A binder to this site on a bacterial DUF5615 domain-containing protein has to cover nonpolar side chains on helices and strands while accommodating the acidic and basic groups interspersed among them.

Target sequence: MNLVADESLLGAIIDRLRADGHTVRAIRDTNGGAPDTDVLTIAVNEHAVLLTQDKDFGELVFRNRLTHTGIVLIRLTGMSADDRAQLVSEVIRDHANELPTAFTVVSNNGVRIRPVTPP

Starting nanobody (VHH) sequence: QWQLVESGGGLVQAGGSLRLSCTASGFRIRLYAMGWYRQTAGNEREWVAFINLAGSTKYADSVEGRFTISRDNAKNTVYLQMNSLKPEDTAVYYCAAITSDDLDSEPDYYWGQGTPVTVSS

A model of the two together, with the target as the first chain:
């Protein structure tokens, strides 16, 4: 699956998703310092799901209904890096067909997939 | 369709123990934080216990040290082990799946049917 990780995403999650066989562009490695709107554009142009832990970026996209090809906002606290990576790995595997057309929140309370209504 | 079915309630003497079970159908509890709540007649539901996706738990002060919440994702079941029961623990106990997140303005739940527990002196 094509994935873009913004600079907020925990490295253990990136490492796990690459080990699972996904293509992950890490913005910190290829486009460091890029503004949030550029990161979103990169993900859309690559037909990639954007992974972020930045609540403000995620809420901006959600509230303003910005065009995207899938957003996963990760809001996990009180979990080890390995547990976070495992949970995110399972979400991507189990919901691969839904994520490109949804705004998804992964939190301690669960996984919430919000399908984007087509134009 | 979603269902949560509690079982294991009943009549028990003070100091006794009960184990409540809550079995889900129509969805996988793996993706939800789960909780137990209780309610007496004429009162709002009171939070009792919470377990998140990673198995981390929290308890109301009135039950901490006596009650234990656990989950078995393979059996799609949540448990509440209730030890050292007191008459004030008498209530209808509800299992819940938390169906809200940070983007929702209010908490949201999917509720079970409830199982009554009576603790006699």
């Amino acid at each position: 699956m094509n994935l873009v990780a913004d600079e907020s995403l925990l490295g253990a999650i990136i490492d796990r998703l690459r080990a699972d066989g996904h293509t992950v562009r890490a913005i910190r490695d290829t486009n460091g310092g890029a503004p949030d709107t550029d990161v979103l554009t990169i993900a859309v142009n690559e037909h990639a799901v954007l992974l972020t832990q930045d609540k403000d970026f995620g809420e901006l996209v959600f509230r303003n209904r910005l065009t995207h090809t899938g957003i996963v906002l990760i809001r996990l606290t009180g979990m080890s890096a390995d547990d976070r990576a495992q949970l995110v790995s399972e979400v991507i595997r189990d919901h691969a067909n839904e994520l490109p057309t949804a705004f998804t929140v992964v939190s301690n309370n669960g996984v919430r997939i919000r399908p984007v209504t087509p134009p | 369709q979603w269902q949560l079915v509690e079982s294991g309630g009943g009549l028990v003497q003070a100091g006794g123990s009960l184990r409540l079970s809550c079995t889900a159908s129509g969805f996988r509890i793996r993706l939800y934080a789960m909780g137990w709540y209780r309610q007496t007649a004429g009162n709002e539901r009171e939070w009792v216990a919470f377990i998140n996706l990673a198995g981390s738990t929290k308890y109301a002060d009135s039950v901490e040290g006596r009650f234990t919440i656990s989950r078995d994702n393979a059996k799609n079941t949540v448990y509440l082990q209730m030890n050292s029961l007191k008459p004030e623990d008498t209530a209808v106990y509800y299992c819940a799946a938390i169906t809200s997140d940070d983007l929702d303005s209010e908490p949201d739940y999917y509720w079970g049917q409830g199982t009554p527990v009576t603790v006699s002196s």

All structures and outcomes here were computed, and no affinity was measured. Residues are numbered sequentially along each chain, not by an antibody scheme. Each trial mutated the best design so far, the incumbent, and its mutations were discarded unless stated otherwise.

## Trial 1

The binder with L31K/L103I was predicted to underperform the incumbent by far. In the starting binder, Leu31 of CDR1 lay against target Val111, and Leu103 of CDR3 against target Glu59, Phe62, Phe103, Val105 and Arg114. The variant could not be placed reliably, so either substitution may have disturbed this packing.

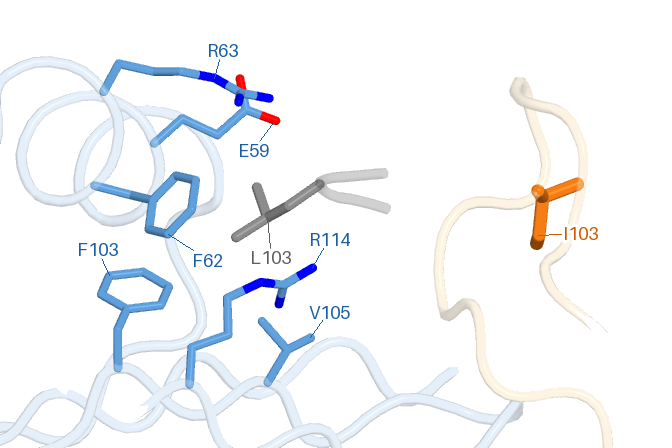
L103I overlaid on the incumbent's pose, with the old side chain gray, the new one orange, and target residues including Phe62, Phe103 and Val105 blue. In every panel, a dashed line is a polar contact in that particular model; only those that persist from model to model count as bonds in the text.

## Trial 2

F50L/N52Q/L53Y rendered the binder far less potent in predicted binding. Binder Phe50 had only grazed the target, whereas Asn52 had met target Asn108, and Leu53 target Leu87, Asn109 and Gly110. No dependable pose emerged to show which CDR2 change mattered.

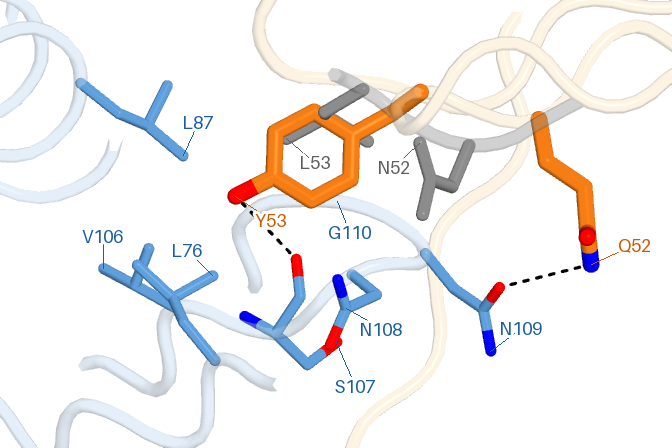
L53Y and N52Q near target Leu87, Asn108 and Asn109.

## Trial 3

D101R/L103H probably left the binder holding the target far less tightly, according to the prediction. Binder Asp101 had formed a salt bridge with target Arg114, which an arginine could repel, and histidine added polarity where Leu103 had met aromatic rings. Both explanations remained inferences, since the variant's placement was uncertain.

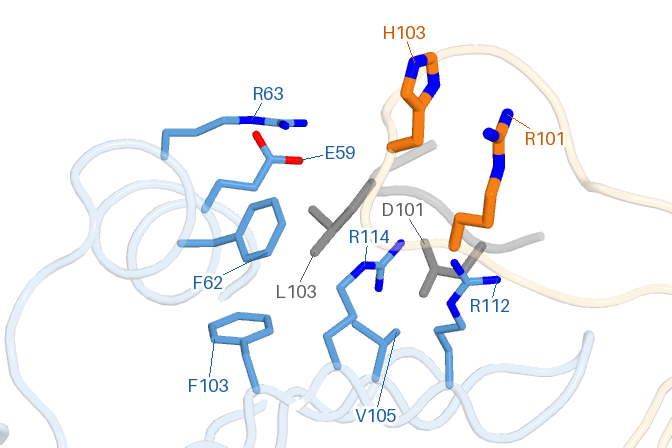
L103H and D101R overlaid on the incumbent's pose, near target Phe62, Arg112 and Arg114.

## Trial 4

For the Y32D/L103E variant, predicted binding deteriorated sharply, and no reliable complex was obtained. Binder Tyr32 had hardly contacted the target, making the replacement of well-packed Leu103 the likelier cause: a carboxylate is costly to bury among nonpolar groups.

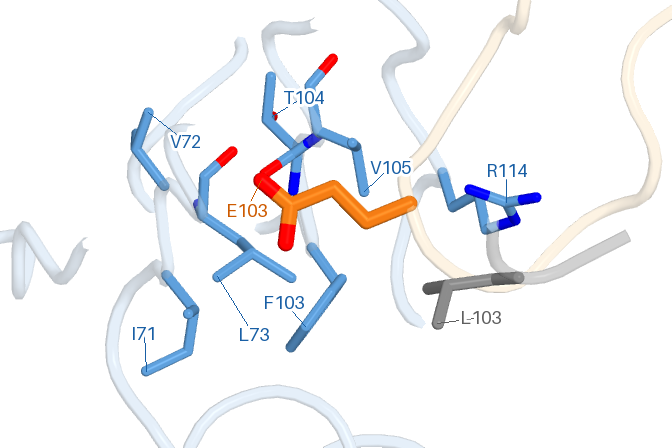
L103E overlaid on the incumbent's pose, near target Leu73, Phe103 and Val105.

## Trial 5

The binder with L53F/D101S/D102N was predicted to fall far short of the incumbent. It lacked the charges that had paired binder Asp101 with target Arg114 and Asp102 with target Arg75, and it carried more bulk at position 53. Its pose was unresolved, and these effects could not be separated.

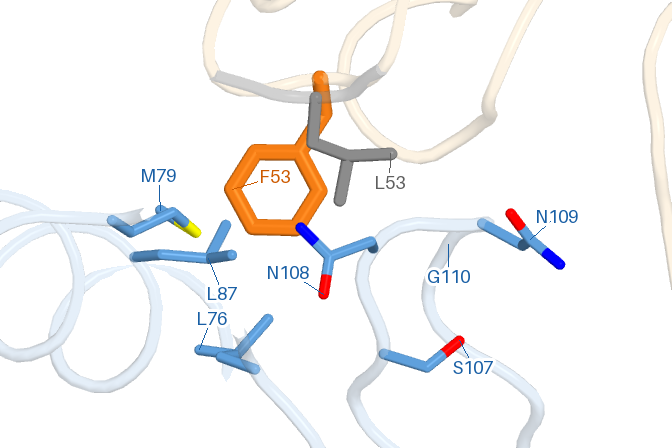
L53F overlaid on the incumbent's pose, near target Met79, Leu87 and Asn109.

## Trial 6

L31I/D102F/D104N made the binder much less potent in computed binding. Binder Asp102 and Asp104 had bridged to target Arg75 and Arg114, respectively. Removing both acids plausibly hurt, although no trustworthy structure was available to check this.

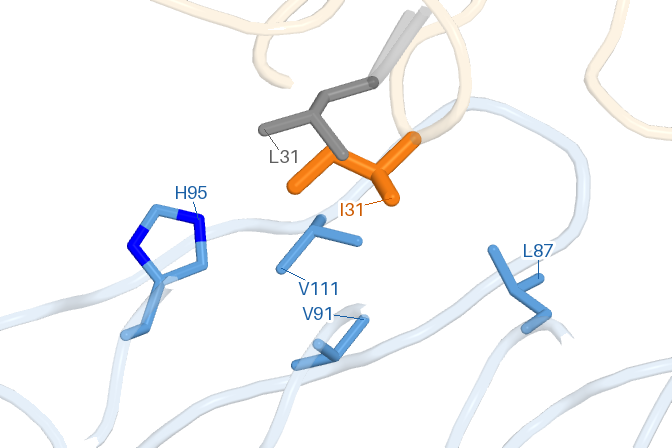
L31I near target Leu87, Val91 and Val111.

## Trial 7

In the prediction, L53T/D102W left the binder attached far less tightly, with no settled orientation. Threonine shortened the binder side chain that had reached target Leu87, and tryptophan replaced the acid facing target Arg75. Either could have contributed.

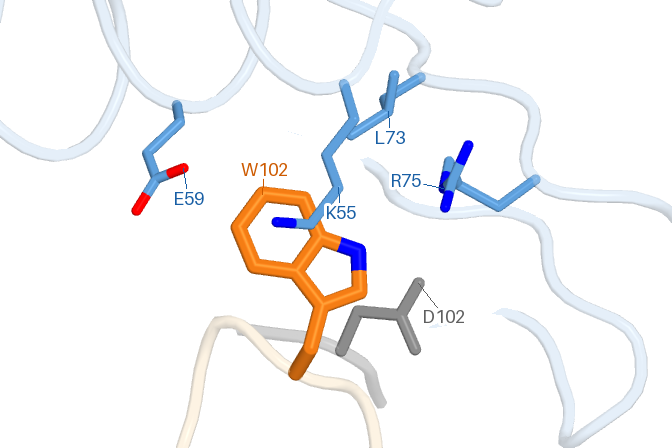
D102W near target Lys55, Leu73 and Arg75.

## Trial 8

For the L31F/T99I variant, predicted binding improved greatly, and both mutations were carried forward. Binder Phe31 kept the backbone hydrogen bond and packing with target Val111 and additionally reached target Leu87, Glu90, Val91 and Asp94. Binder Ile99, like threonine, hydrogen-bonded through its backbone to target Arg112.

The larger ring seemed to fill the space between strand and helix, outweighing losses such as the bridge from binder Asp102 to target Arg75. Neither mutation was tested alone, however.

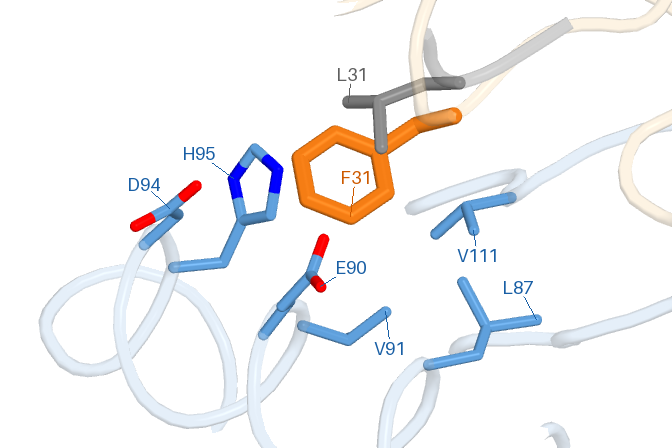
L31F near target Leu87, Val91, Asp94 and Val111.

## Trial 9

The binder with D101M/L103W/D104E was predicted to trail the new incumbent by a wide margin. Binder Trp103 still packed against the target's aromatic rings, but Met101 lost the salt bridge to target Arg114, and Glu104 lost those to target Arg112 and Arg114. Keeping the charge at position 104 thus did not preserve its pairing.

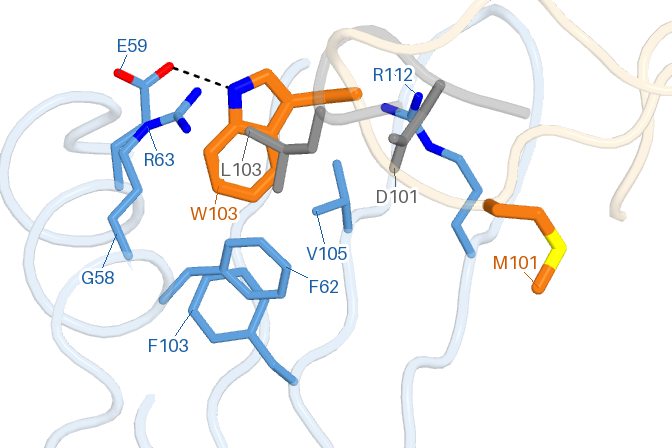
L103W and D101M near target Phe62, Phe103 and Arg112.

## Trial 10

D102E/L103F/S105P rendered the binder more potent in predicted binding, and this variant became the incumbent. Where binder Asp102 had lacked a stable contact, the longer Glu102 bridged to target Lys55 and Arg75, despite lying near target Glu59. Binder Phe103 kept the aromatic contacts, left target Arg114 and added target Gly58, Leu73 and Val105. Binder position 105 made no lasting contact before or after.

Elsewhere, binder Arg28 gained a bridge to target Glu90, while Asp104 lost its bridge to target Arg114. Longer reach and fuller packing may have shared responsibility for the gain.

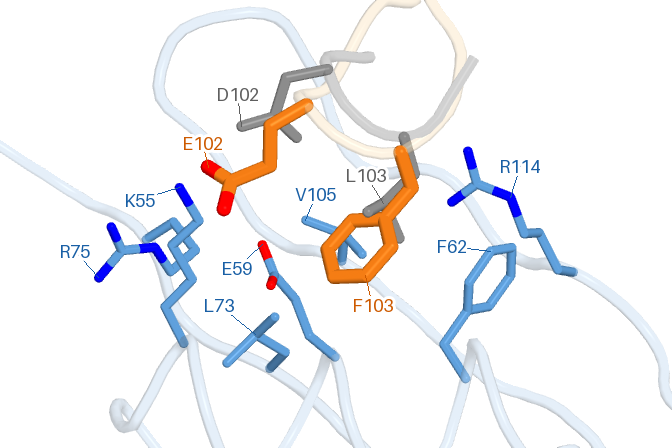
L103F and D102E near target Lys55, Phe62, Leu73 and Arg75.

## Trial 11

R28N/A33Q probably left the binder holding the target about as tightly, by prediction, and was not retained. Binder Asn28 gave up the bridges to target Glu90 and Asp94 but also removed a like charge beside target Arg93, perhaps a compensating effect. Binder Gln33 rested on target Asn109, as alanine had.

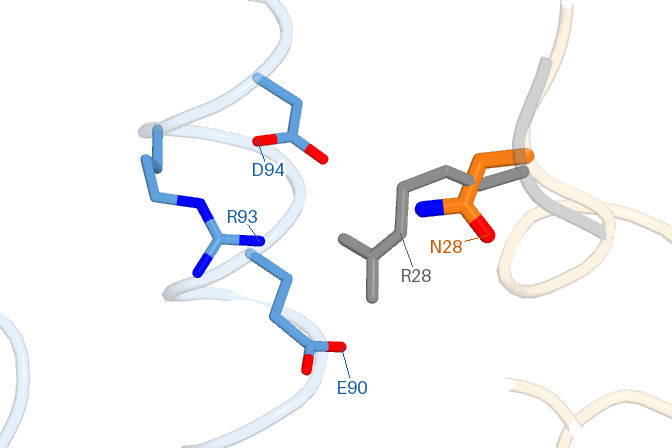
R28N near target Glu90, Arg93 and Asp94.

## Trial 12

For the R30K/Y32R/L53Y variant, modelled binding deteriorated greatly. Binder Lys30 kept the bridge to target Glu90 but left target Leu87 and approached the like-charged Arg93, and binder Arg28 lost its own Glu90 bridge. Yet binder Arg32 and Tyr53 formed hydrogen bonds to the target backbone at Val111 and Ser107, so the contacts did not readily explain so large a decline.

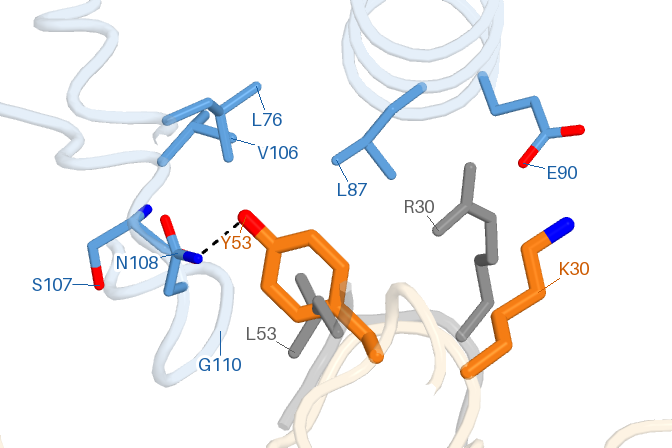
L53Y and R30K near target Leu87, Glu90 and Ser107.

## Trial 13

The binder with F31Y/E102D/F103P was predicted to underperform the incumbent severely. Binder Tyr31 gained hydrogen bonds to target Glu90 and Asp94 but packed less broadly. Binder Asp102 no longer reached target Lys55, and Pro103 retained only target Phe62. The new polar bonds apparently did not offset these losses.

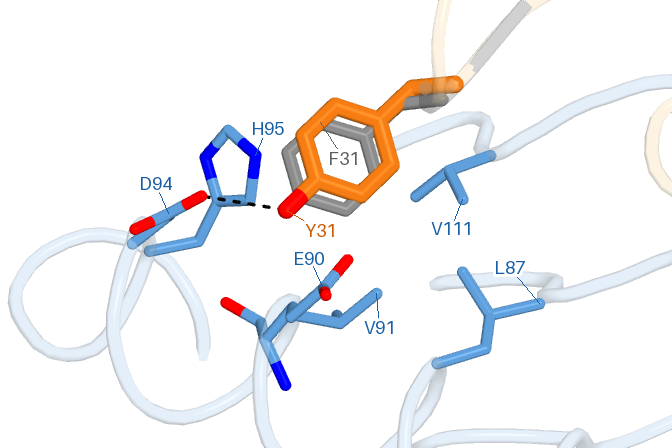
F31Y near target Glu90, Asp94 and Val111.

## Trial 14

F31K/A33S/E102W was expected to make the binder far less potent at binding. Binder Lys31 bridged to target Asp94 but withdrew from Leu87 and Glu90, while binder Ser33 added hydrogen bonds to target Asn109. Binder Trp102 lay against target Lys55 and Arg75 without pairing their charges, and binder Arg28 lost its salt bridges. Exchanging aromatic and charged roles at positions 31 and 102 probably suited the surface poorly.

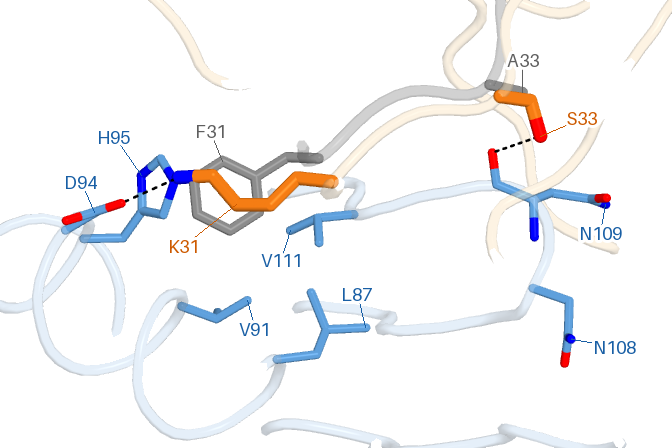
F31K and A33S near target Val91, Asp94 and Asn109.

## Trial 15

F31L/D101W/F103I left the binder, as modelled, gripping the target far less tightly. The mutations removed both packed phenylalanine rings of the binder and its acid facing target Arg114. No credible pose remained, and the loss could not be apportioned.

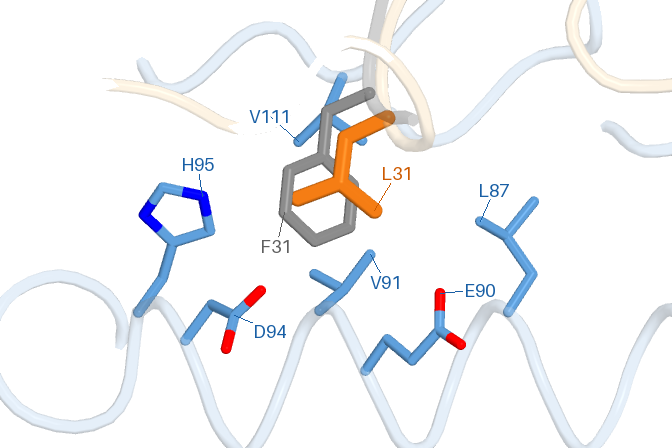
F31L near target Leu87, Val91 and His95.

## Trial 16

For the I99M/F103E variant, predicted binding deteriorated. Binder Met99 only brushed target Arg112, where isoleucine had packed. Binder Glu103 abandoned the patch around target Phe62, Leu73 and Val105, consistent with an acid being disfavored on a nonpolar surface beside target Glu59.

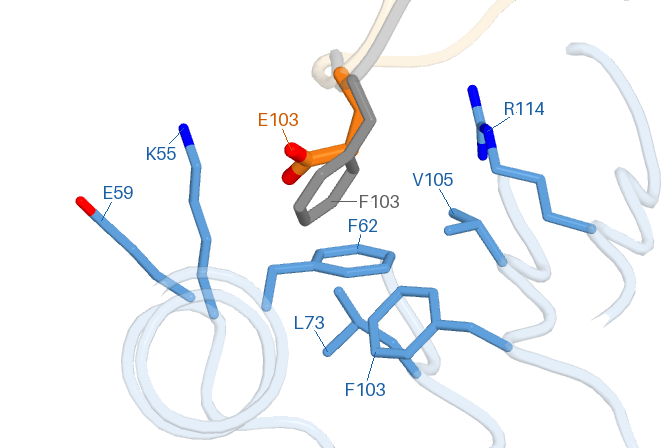
F103E near target Glu59, Phe62 and Leu73.

## Trial 17

The binder with F31A/N52H/D108E was predicted to lag far behind the incumbent. Binder Ala31 held target Val111 but lost the helix, His52 loosened contact with target Asn108, and binder Glu108 preserved the bridge to target Arg112. Binder Arg28 also lost its salt bridges. Removal of the ring was a plausible, though not isolated, cause.

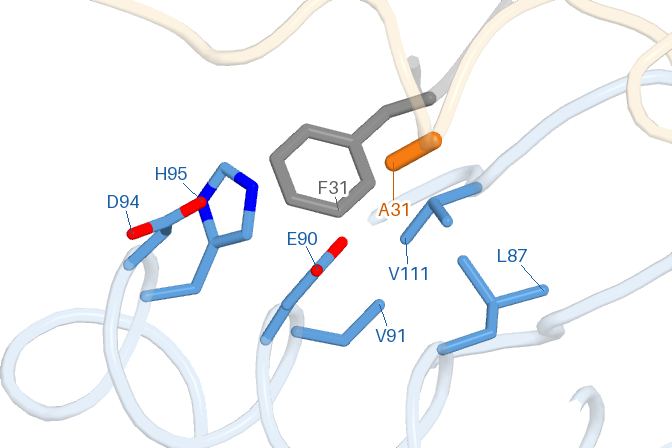
F31A near target Leu87, Val91 and Val111.

## Final design

The best design came from trial 10 and carried L31F/T99I/D102E/L103F/S105P. It was predicted to bind far better than the start, with a confidently modelled interface.

Final sequence: QWQLVESGGGLVQAGGSLRLSCTASGFRIRFYAMGWYRQTAGNEREWVAFINLAGSTKYADSVEGRFTISRDNAKNTVYLQMNSLKPEDTAVYYCAAIISDEFDPEPDYYWGQGTPVTVSS

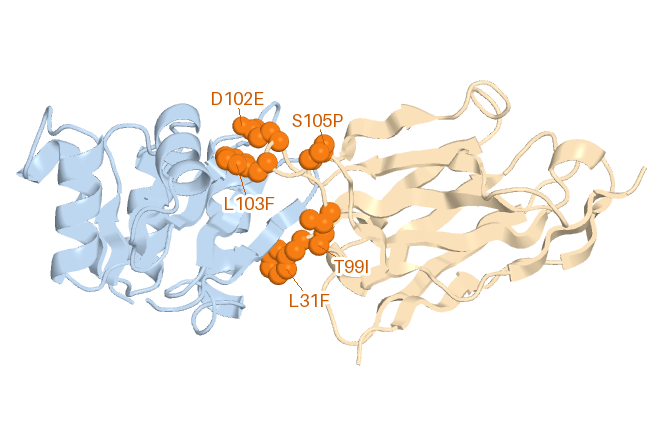
The final complex, with the target pale blue, the binder pale orange and side chains differing from the start as orange spheres.

## What the target favored

The predictions favored phenylalanine at binder positions 31 and 103, the first between target Val111 and the helix bearing Leu87 and Val91, the second against target Phe62, Leu73, Phe103 and Val105. They also favored an acidic CDR3, with Asp101 facing target Arg114, Glu102 reaching target Lys55 and Arg75, and Asp104 and Asp108 pairing with target Arg112. Binder Arg30 bridged to target Glu90, and binder Asn52 and Leu53 covered the target loop around Asn108. Binder positions 28 and 33 tolerated a joint change.

Because mutations always came in groups, individual preferences remained inferences. The predictions nevertheless argued against charged or small residues at binder positions 31 and 103, against aromatic residues or threonine at 53, and against neutralizing or reversing the CDR3 acids.